# Nanobody mutations against a Magnetovibrio ribosomal subunit interface protein

Target, the ribosomal subunit interface protein from Magnetovibrio (possibly one domain of it): MQVPVQVSFHGCDHSDAIQSLILDRIDKIEAKYGRFTHCRVVVELPHKSPTQGKLFHINIDMGVPGSGDIVHHDRGQNPAHEDVHVALRDAFGAVENQLDKVLTKRRDEQRKAVS

Starting nanobody, numbered sequentially along the chain: QVQLVESGGGLVRTGGSLRLSCAASGSTSDILFTKWYRQAPGLQREWIATISGRGTVFYASSVEGRFTGSRENEETVYLYLNNLEPEDTAVYYCEVLDKRTKARYWGQGTQVTVSS

This is the structural model for those sequences.
Amino acid sequence: MQVPVQVSFHGCDHSDAIQSLILDRIDKIEAKYGRFTHCRVVVELPHKSPTQGKLFHINIDMGVPGSGDIVHHDRGQNPAHEDVHVALRDAFGAVENQLDKVLTKRRDEQRKAVS
Amino acid sequence: QVQLVESGGGLVRTGGSLRLSCAASGSTSDILFTKWYRQAPGLQREWIATISGRGTVFYASSVEGRFTGSRENEETVYLYLNNLEPEDTAVYYCEVLDKRTKARYWGQGTQVTVSS
């Protein structure tokens, strides 16, 4: 049975290309880091700011077996995030960096237990 | 060629629940996405959910938390409609996107009517 992965679009339209991109990134993470207990992605285009362009905010919550949740919430004002592809790349990149740290720590602990 | 049949629609009271099915037949092994849309009278067709071949589910904000999608197998997906409101009254359609050809196939739709 597939672990639930949910993606939501708030304030913006979906597209097949964006959905495929998100699926591909989740598939790559799962292949490299193993299965999650859950994964939720929110792609948000908040109400237009009078002083800024439309900036995408990407929120990712991911449950890692045997560890706490990995959480990424966009709060910044990065102008490059007017492009949803850039926003998604950055958000998934941040999640992958957190996963790398978790896996490195777990691997080191297993080596100590064996030695 | 893929052929799609939606089922499970009907008349339900406000607050009620329904389970819709989308059954695909034909050459189904390359399905990339199965999508749910709905169309209320006088409105444009609205995307509401997408279910990938692996069972990842994408939701529109309008249905998040109330509707749940799932994939049974390569051929069949479900859409669970909970806490229905009269505004959910529409014909519900599924669409399949073939991974290899990018061809799109549509079903005939199933009517959901929510009474107040």

Every structure here is computed, and every verdict on binding comes from a prediction rather than a measurement.

## R54T, F58N and L97S

Problem: In which direction do the binder mutations R54T, F58N and L97S shift predicted affinity from the starting design?

Solution: Sharply downward, with no reliable pose. In the starting binder, R54 of CDR2 forms salt bridges with target D27 and E30, F58 packs against target V7, F9, Q19 and I22, and L97 of CDR3 touches target D16. Smaller polar replacements probably sacrifice both charge pairing and nonpolar packing. The start remains the running best.

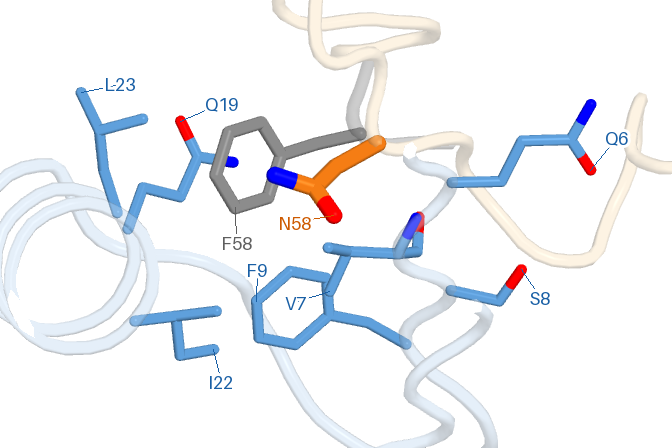
F58N near target V7, F9 and Q19, with the old side chain gray, the new one orange and target residues blue. Dashes in these pictures mark polar contacts in a single prediction; the text goes by what most predictions agree on, which may be fewer bonds.

## G55F, V57R and Y59W

Problem: Is the G55F, V57R, Y59W variant expected to bind worse?

Solution: No, better. In CDR2, G55 only grazes target Q2, whereas F55 packs against it and adds a backbone hydrogen bond to target V5. R57 keeps valine's backbone bonds to target V5 and V7. W59 keeps those to target V7 and F9, and hydrogen-bonds to target Q6, where tyrosine only packed. Longer backbone pairing along the target's strand may explain the gain. All three mutations enter the running best.

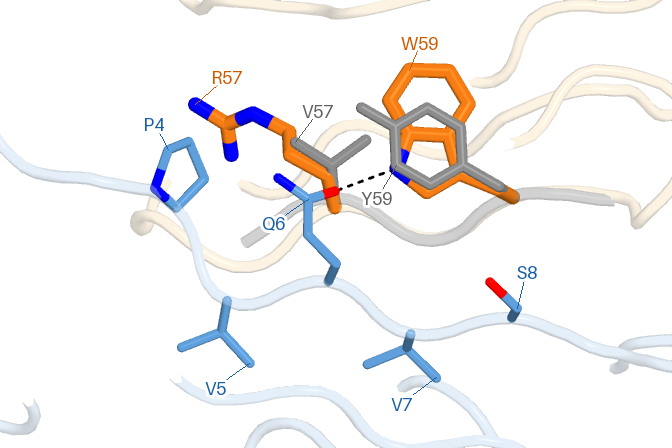
Y59W and V57R beside target V5, Q6 and V7.

## F33D and W59I

Problem: Do F33D and W59I leave predicted binding unchanged?

Solution: No, it falls steeply, and no dependable pose emerges. Binder F33, in CDR1, lies against target D16, Q19 and S20, so an aspartate there could be repelled by D16. Isoleucine also lacks the side-chain donor available to binder W59 for bonding with target Q6. Neither mutation is kept.

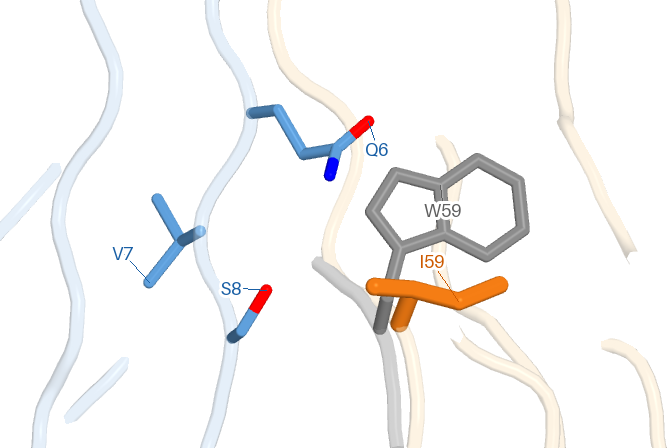
W59I beside target Q6, V7 and S8.

## R54T, F55L and T56R

Problem: Which better describes the R54T, F55L, T56R variant in the model: stronger than the running best, or weaker?

Solution: Much weaker. Binder T54 gives up the salt bridges to target D27 and E30. R56 takes them over and reaches target Q2, V3 and I26, but loses threonine's packing on target V5. Binder L55 lacks F55's backbone bond to V5, and framework S61 loses target F9 and H10. Relocating the charge apparently cannot offset the frayed strand pairing, and the running best stands.

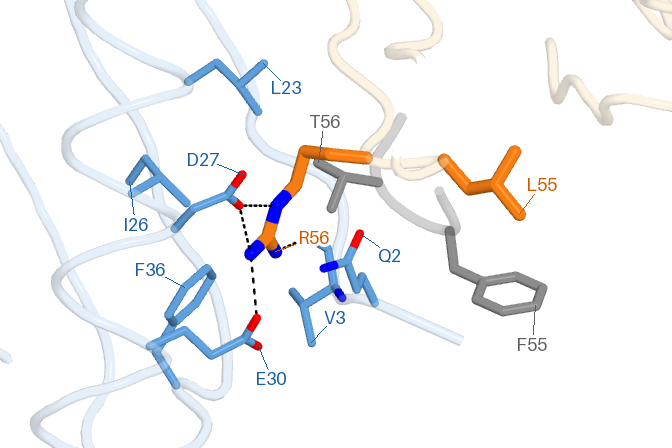
T56R and F55L near target Q2, L23, D27 and E30.

## S52P, R54G and F58L

Problem: Do S52P, R54G and F58L bring about stronger predicted binding?

Solution: No, it weakens greatly, leaving the pose uncertain. Binder S52 normally rests on target L23, and proline might distort CDR2 there. Glycine removes R54's charge, while leucine cannot reproduce the flat ring that F58 sets against target V7 and F9. The variant is dropped.

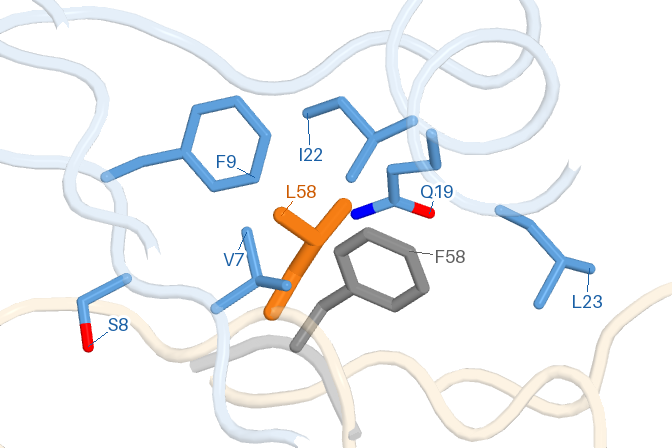
F58L near target V7, F9, Q19 and I22.

## T50G, F58Y and L97F

Problem: Which way do T50G, F58Y and L97F move computed affinity?

Solution: Far downward, without a trustworthy pose. Glycine removes the side chain that binder T50 sets against target Q19, its hydrogen-bond partner. Tyrosine adds a hydroxyl to F58's largely nonpolar surroundings, and F97 brings more bulk beside target D16. Any of these could be responsible, and none is retained.

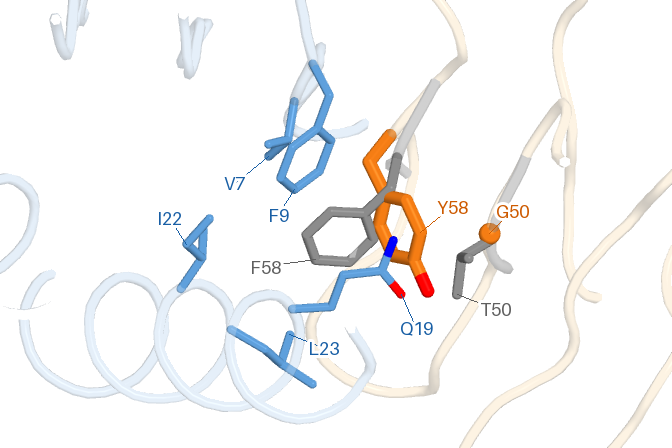
F58Y and T50G near target V7, F9 and Q19.

## T56M and W59A

Problem: Is the T56M, W59A variant predicted to bind worse?

Solution: Yes, far worse, and its placement is unresolved. Compact binder T56 sits against target V5 and L23, where methionine may be too long. Alanine can still make backbone bonds, but removes the W59 ring beside target Q6. The running best stays.

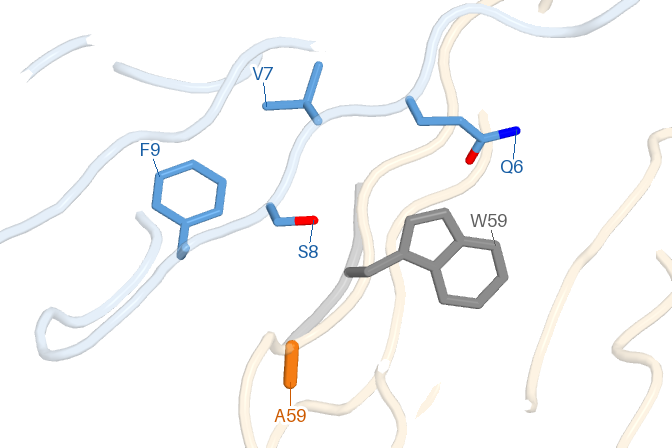
W59A beside target Q6, V7 and F9.

## S52Y and F55L

Problem: Is modelled binding unchanged by S52Y and F55L?

Solution: No, it goes up. Binder Y52 packs on target L23, as serine did, but offers a broader surface. L55 trades phenylalanine's contact with target Q2 for V3 and P4, good nonpolar partners for leucine, and keeps the backbone bond to V5. Binder F33 and F58 now also reach target L23, although F58 leaves I22, and binder R57 gains target Q6.

Closer enclosure of L23 plausibly helps. F55L also appeared in a much weaker variant, so its value may depend on its neighbors. Both mutations join the running best.

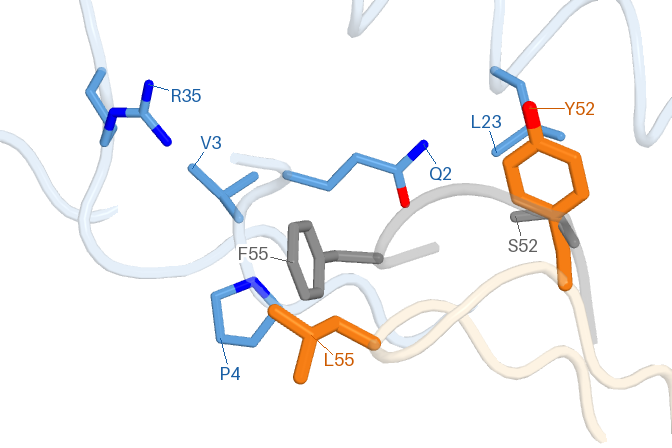
F55L and S52Y near target V3, P4 and L23.

## T56K, F58I and W59F

Problem: Do T56K, F58I and W59F make a stronger or a weaker predicted binder than the running best?

Solution: A far weaker one, with no credible pose. Lysine puts a charge where binder T56 meets nonpolar target V5 and L23. Isoleucine replaces the F58 ring lying against target V7, Q19 and L23, and F59 has no side-chain donor for target Q6. These changes may jointly unsettle CDR2, and they are discarded.

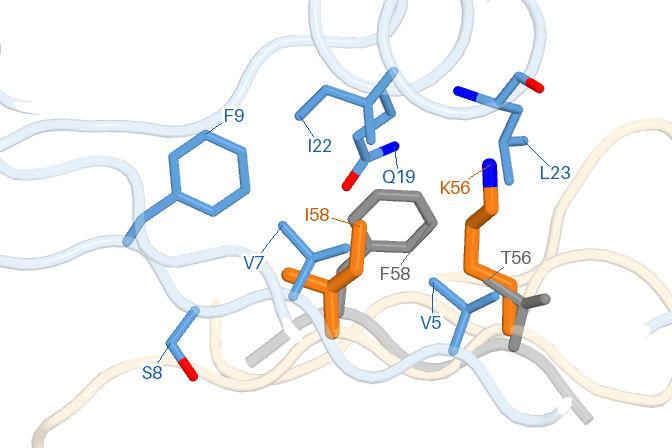
T56K and F58I near target V5, V7, Q19 and L23.

## Y52F and R57N

Problem: Are Y52F and R57N expected to strengthen binding?

Solution: No, it weakens considerably. Binder F52 still packs on target L23. N57 preserves the backbone bonds but loses arginine's contact with target Q6. Binder F33 also leaves target Q19 and L55 leaves P4, while E64 gains packing on target S8. These modest changes do not fully explain so large a drop. The running best is unchanged.

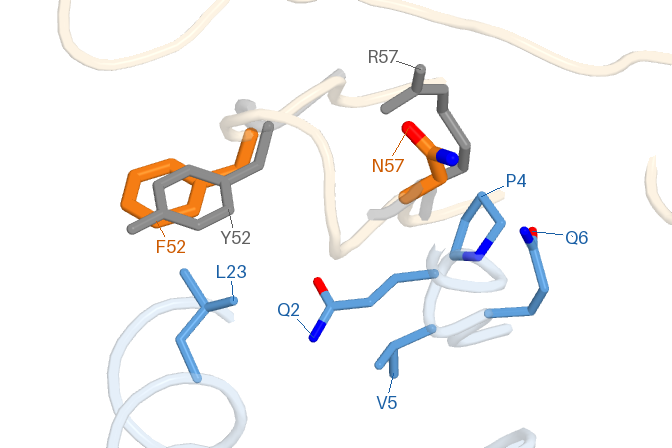
R57N and Y52F near target V5, Q6 and L23.

## F33V, R57L and R104N

Problem: Where do F33V, R57L and R104N take predicted affinity?

Solution: A long way down. Binder V33 loses the ring's contacts with target D16, Q19 and L23, and neutral N104, in CDR3, loses arginine's salt bridge to D16. L57 retains the backbone bonds but not the packing on target Q6. Binder K35 also loses its hydrogen bond to target H14. A looser hold around D16 is a likely contributor, and the variant is set aside.

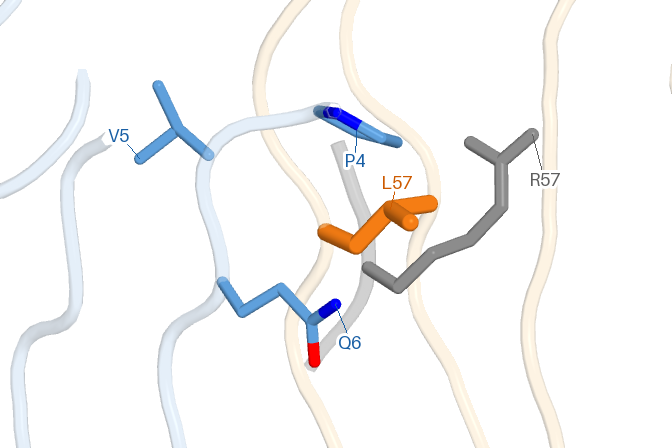
R57L beside target P4, V5 and Q6.

## F33Y, L55S and R104N

Problem: Does the F33Y, L55S, R104N variant bind worse in the prediction?

Solution: Yes, much worse. Binder Y33 only brushes target D16, and small, polar S55 loses leucine's packing on target V3 and P4 along with the backbone bond to V5. As before, the binder's N104 has no salt bridge and its K35 loses the bond to target H14. Binder F58 regains target I22, apparently too little to compensate. Nothing carries forward.

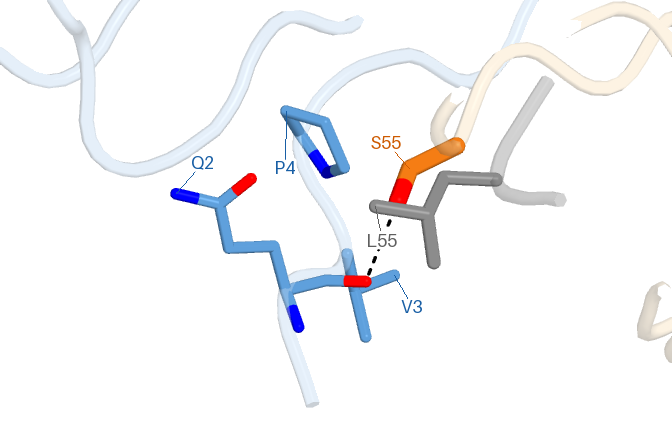
L55S beside target Q2, V3 and P4.

## T56Y and L97R

Problem: Do T56Y and L97R leave computed binding as it is?

Solution: No, it goes down. Locally both look attractive: binder Y56 keeps target V5 and L23, reaches I26 and hydrogen-bonds to D27, while R97 turns packing on target D16 into a salt bridge. However, binder F33 loses target Q19 and L23, and L55 loses V3. The larger side chains may win their contacts by displacing others. The running best holds.

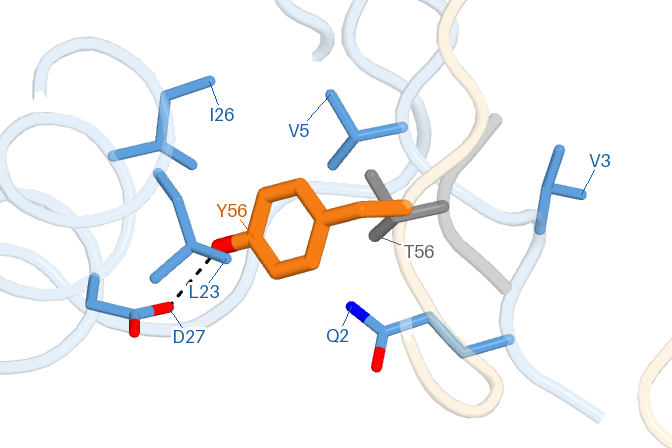
T56Y near target V5, L23, I26 and D27.

## K35L and R57T

Problem: Is the K35L, R57T variant modelled as stronger or weaker than the running best?

Solution: Far weaker, and it adopts a different pose. Binder K35, in CDR1, hydrogen-bonds to target H14 and forms a salt bridge with D16, whereas L35 merely skims target N78 and A80. T57 has no lasting contact, so the backbone pairing made by R57 is gone. The lysine may help fix the binder's orientation, though it is not tested alone. Both mutations are left behind.

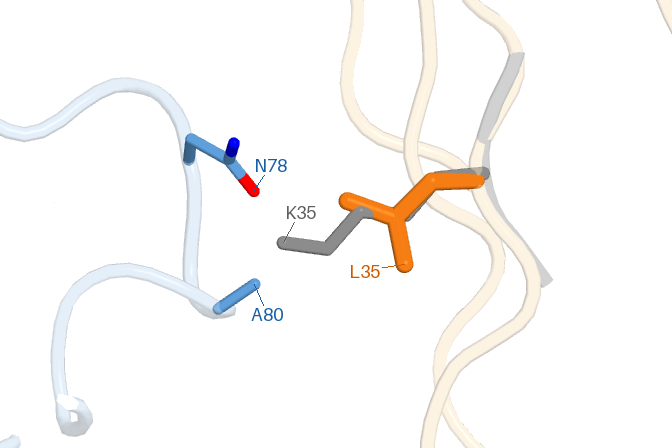
K35L with target N78 and A80.

## F33Y and L97Y

Problem: Do F33Y and L97Y yield stronger predicted binding?

Solution: No, it weakens markedly. Binder Y33 again only brushes target D16, losing phenylalanine's packing on Q19 and L23, and Y97 fails to keep leucine's contact with D16. Both variants containing F33Y lose this packing, which suggests that the added hydroxyl fits poorly against the helix. The running best is kept.

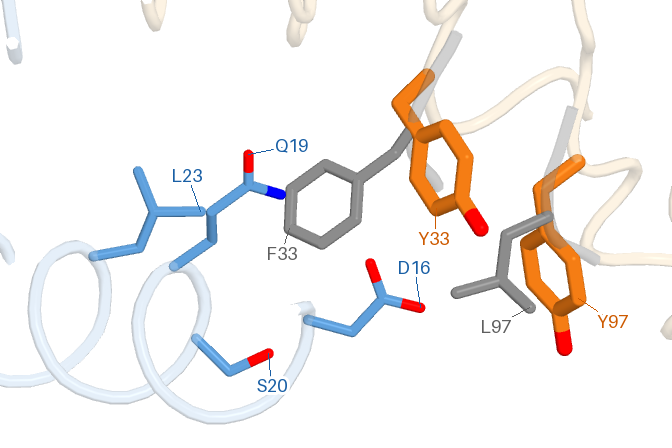
F33Y and L97Y near target D16, Q19 and L23.

## T50I and L55I

Problem: In which direction do T50I and L55I push expected affinity?

Solution: Steeply downward, with no convincing pose. Isoleucine is branched like binder T50 but has no hydroxyl to offer target Q19. At binder position 55, moving the branch closer to the backbone may disturb the fit against target V3, P4 and V5. Neither mutation is adopted.

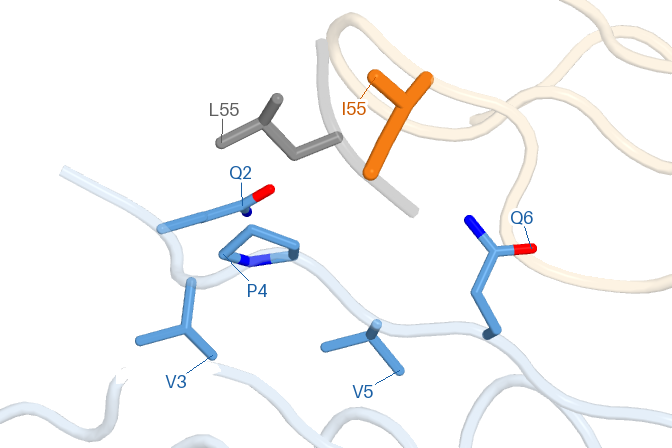
L55I beside target V3, P4 and V5.

## L55H and T56W

Problem: Should we expect the L55H, T56W variant to bind worse?

Solution: Yes, substantially worse. Binder W56 keeps target V5 and L23 and extends to I26 and F36, but the pose shifts. H55 makes only glancing contacts, without leucine's backbone bond to target V5, and binder F33 loses target L23. As with tyrosine at 56, extra local packing seems to come at a cost elsewhere. The running best remains.

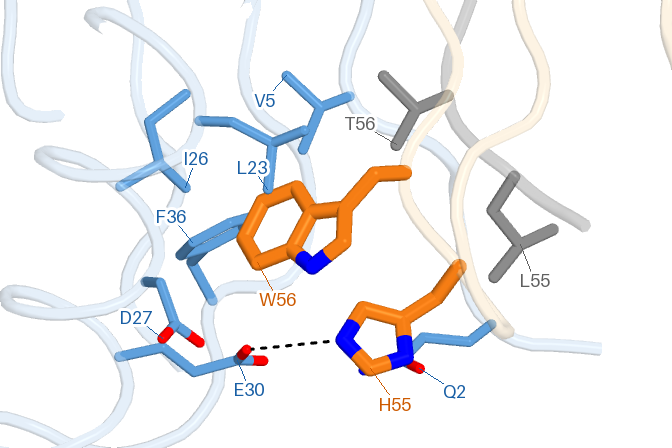
T56W and L55H near target V5, L23, I26 and F36.

## L55A, T56K and F58T

Problem: Is predicted binding unaffected by L55A, T56K and F58T?

Solution: No, it drops heavily, and no pose can be trusted. Alanine shortens the binder side chain covering target V3 and P4, lysine brings charge beside target V5 and L23, and threonine removes the ring against target V7, Q19 and L23. CDR2 probably loses much of its nonpolar footing, and the variant is not kept.

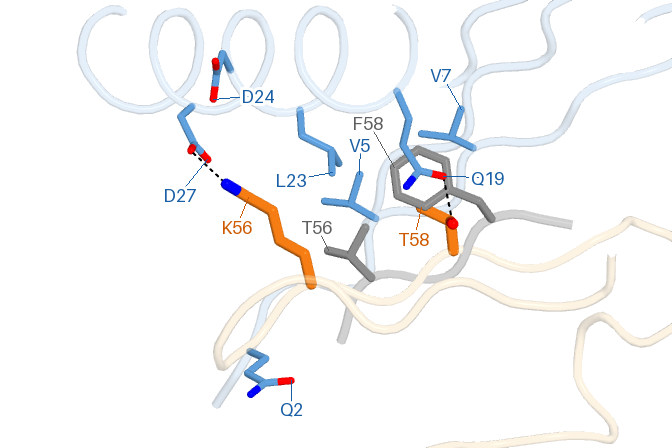
T56K and F58T near target V5, V7, Q19 and L23.

## The resulting design

The best design overall carries S52Y, G55L (by way of G55F), V57R and Y59W. It is predicted to bind far better than the start, with a confidently modelled interface.

Final sequence: QVQLVESGGGLVRTGGSLRLSCAASGSTSDILFTKWYRQAPGLQREWIATIYGRLTRFWASSVEGRFTGSRENEETVYLYLNNLEPEDTAVYYCEVLDKRTKARYWGQGTQVTVSS

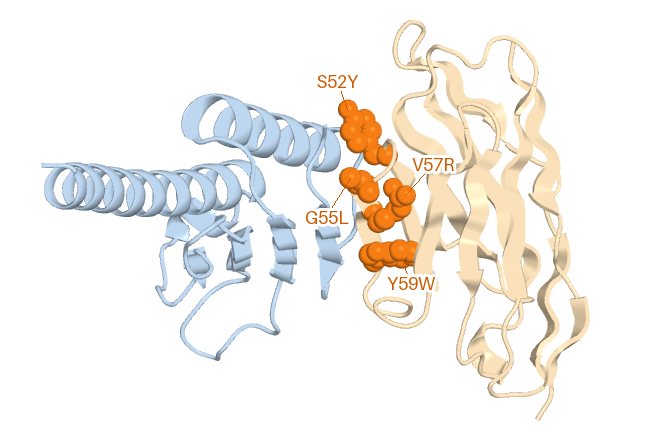
The whole final complex, with the target pale blue, the binder pale orange and side chains that differ from the start as orange spheres.

## What this target wants

The predictions favor a CDR2 that pairs its backbone with the target's strand: binder L55, R57 and W59 bond to target V5, V7 and F9, and framework S61 continues the pairing. Side chains reinforce it, with leucine at 55 covering target V3 and P4, and a long arginine at 57 and a hydrogen-bonding tryptophan at 59 meeting Q6.

Against the target's helix, they favor aromatic binder residues F33, Y52 and F58 around L23, a compact T56, and T50 bonding to target Q19. Target D16 suits the positive charges of binder K35 and R104, with L97 alongside. In the framework, binder W47 packs on target F9 and H14, and E64 engages target S8, H10 and R40, though neither is varied.

The predictions argue against bulky or charged residues at binder position 56, replacing F33 or F58 even with tyrosine, and removing the polar or charged groups at 35, 50, 54 and 104. Because every variant combines mutations, these preferences are inferences about single positions. Added contacts look most promising when the strand pairing and helix packing survive with them.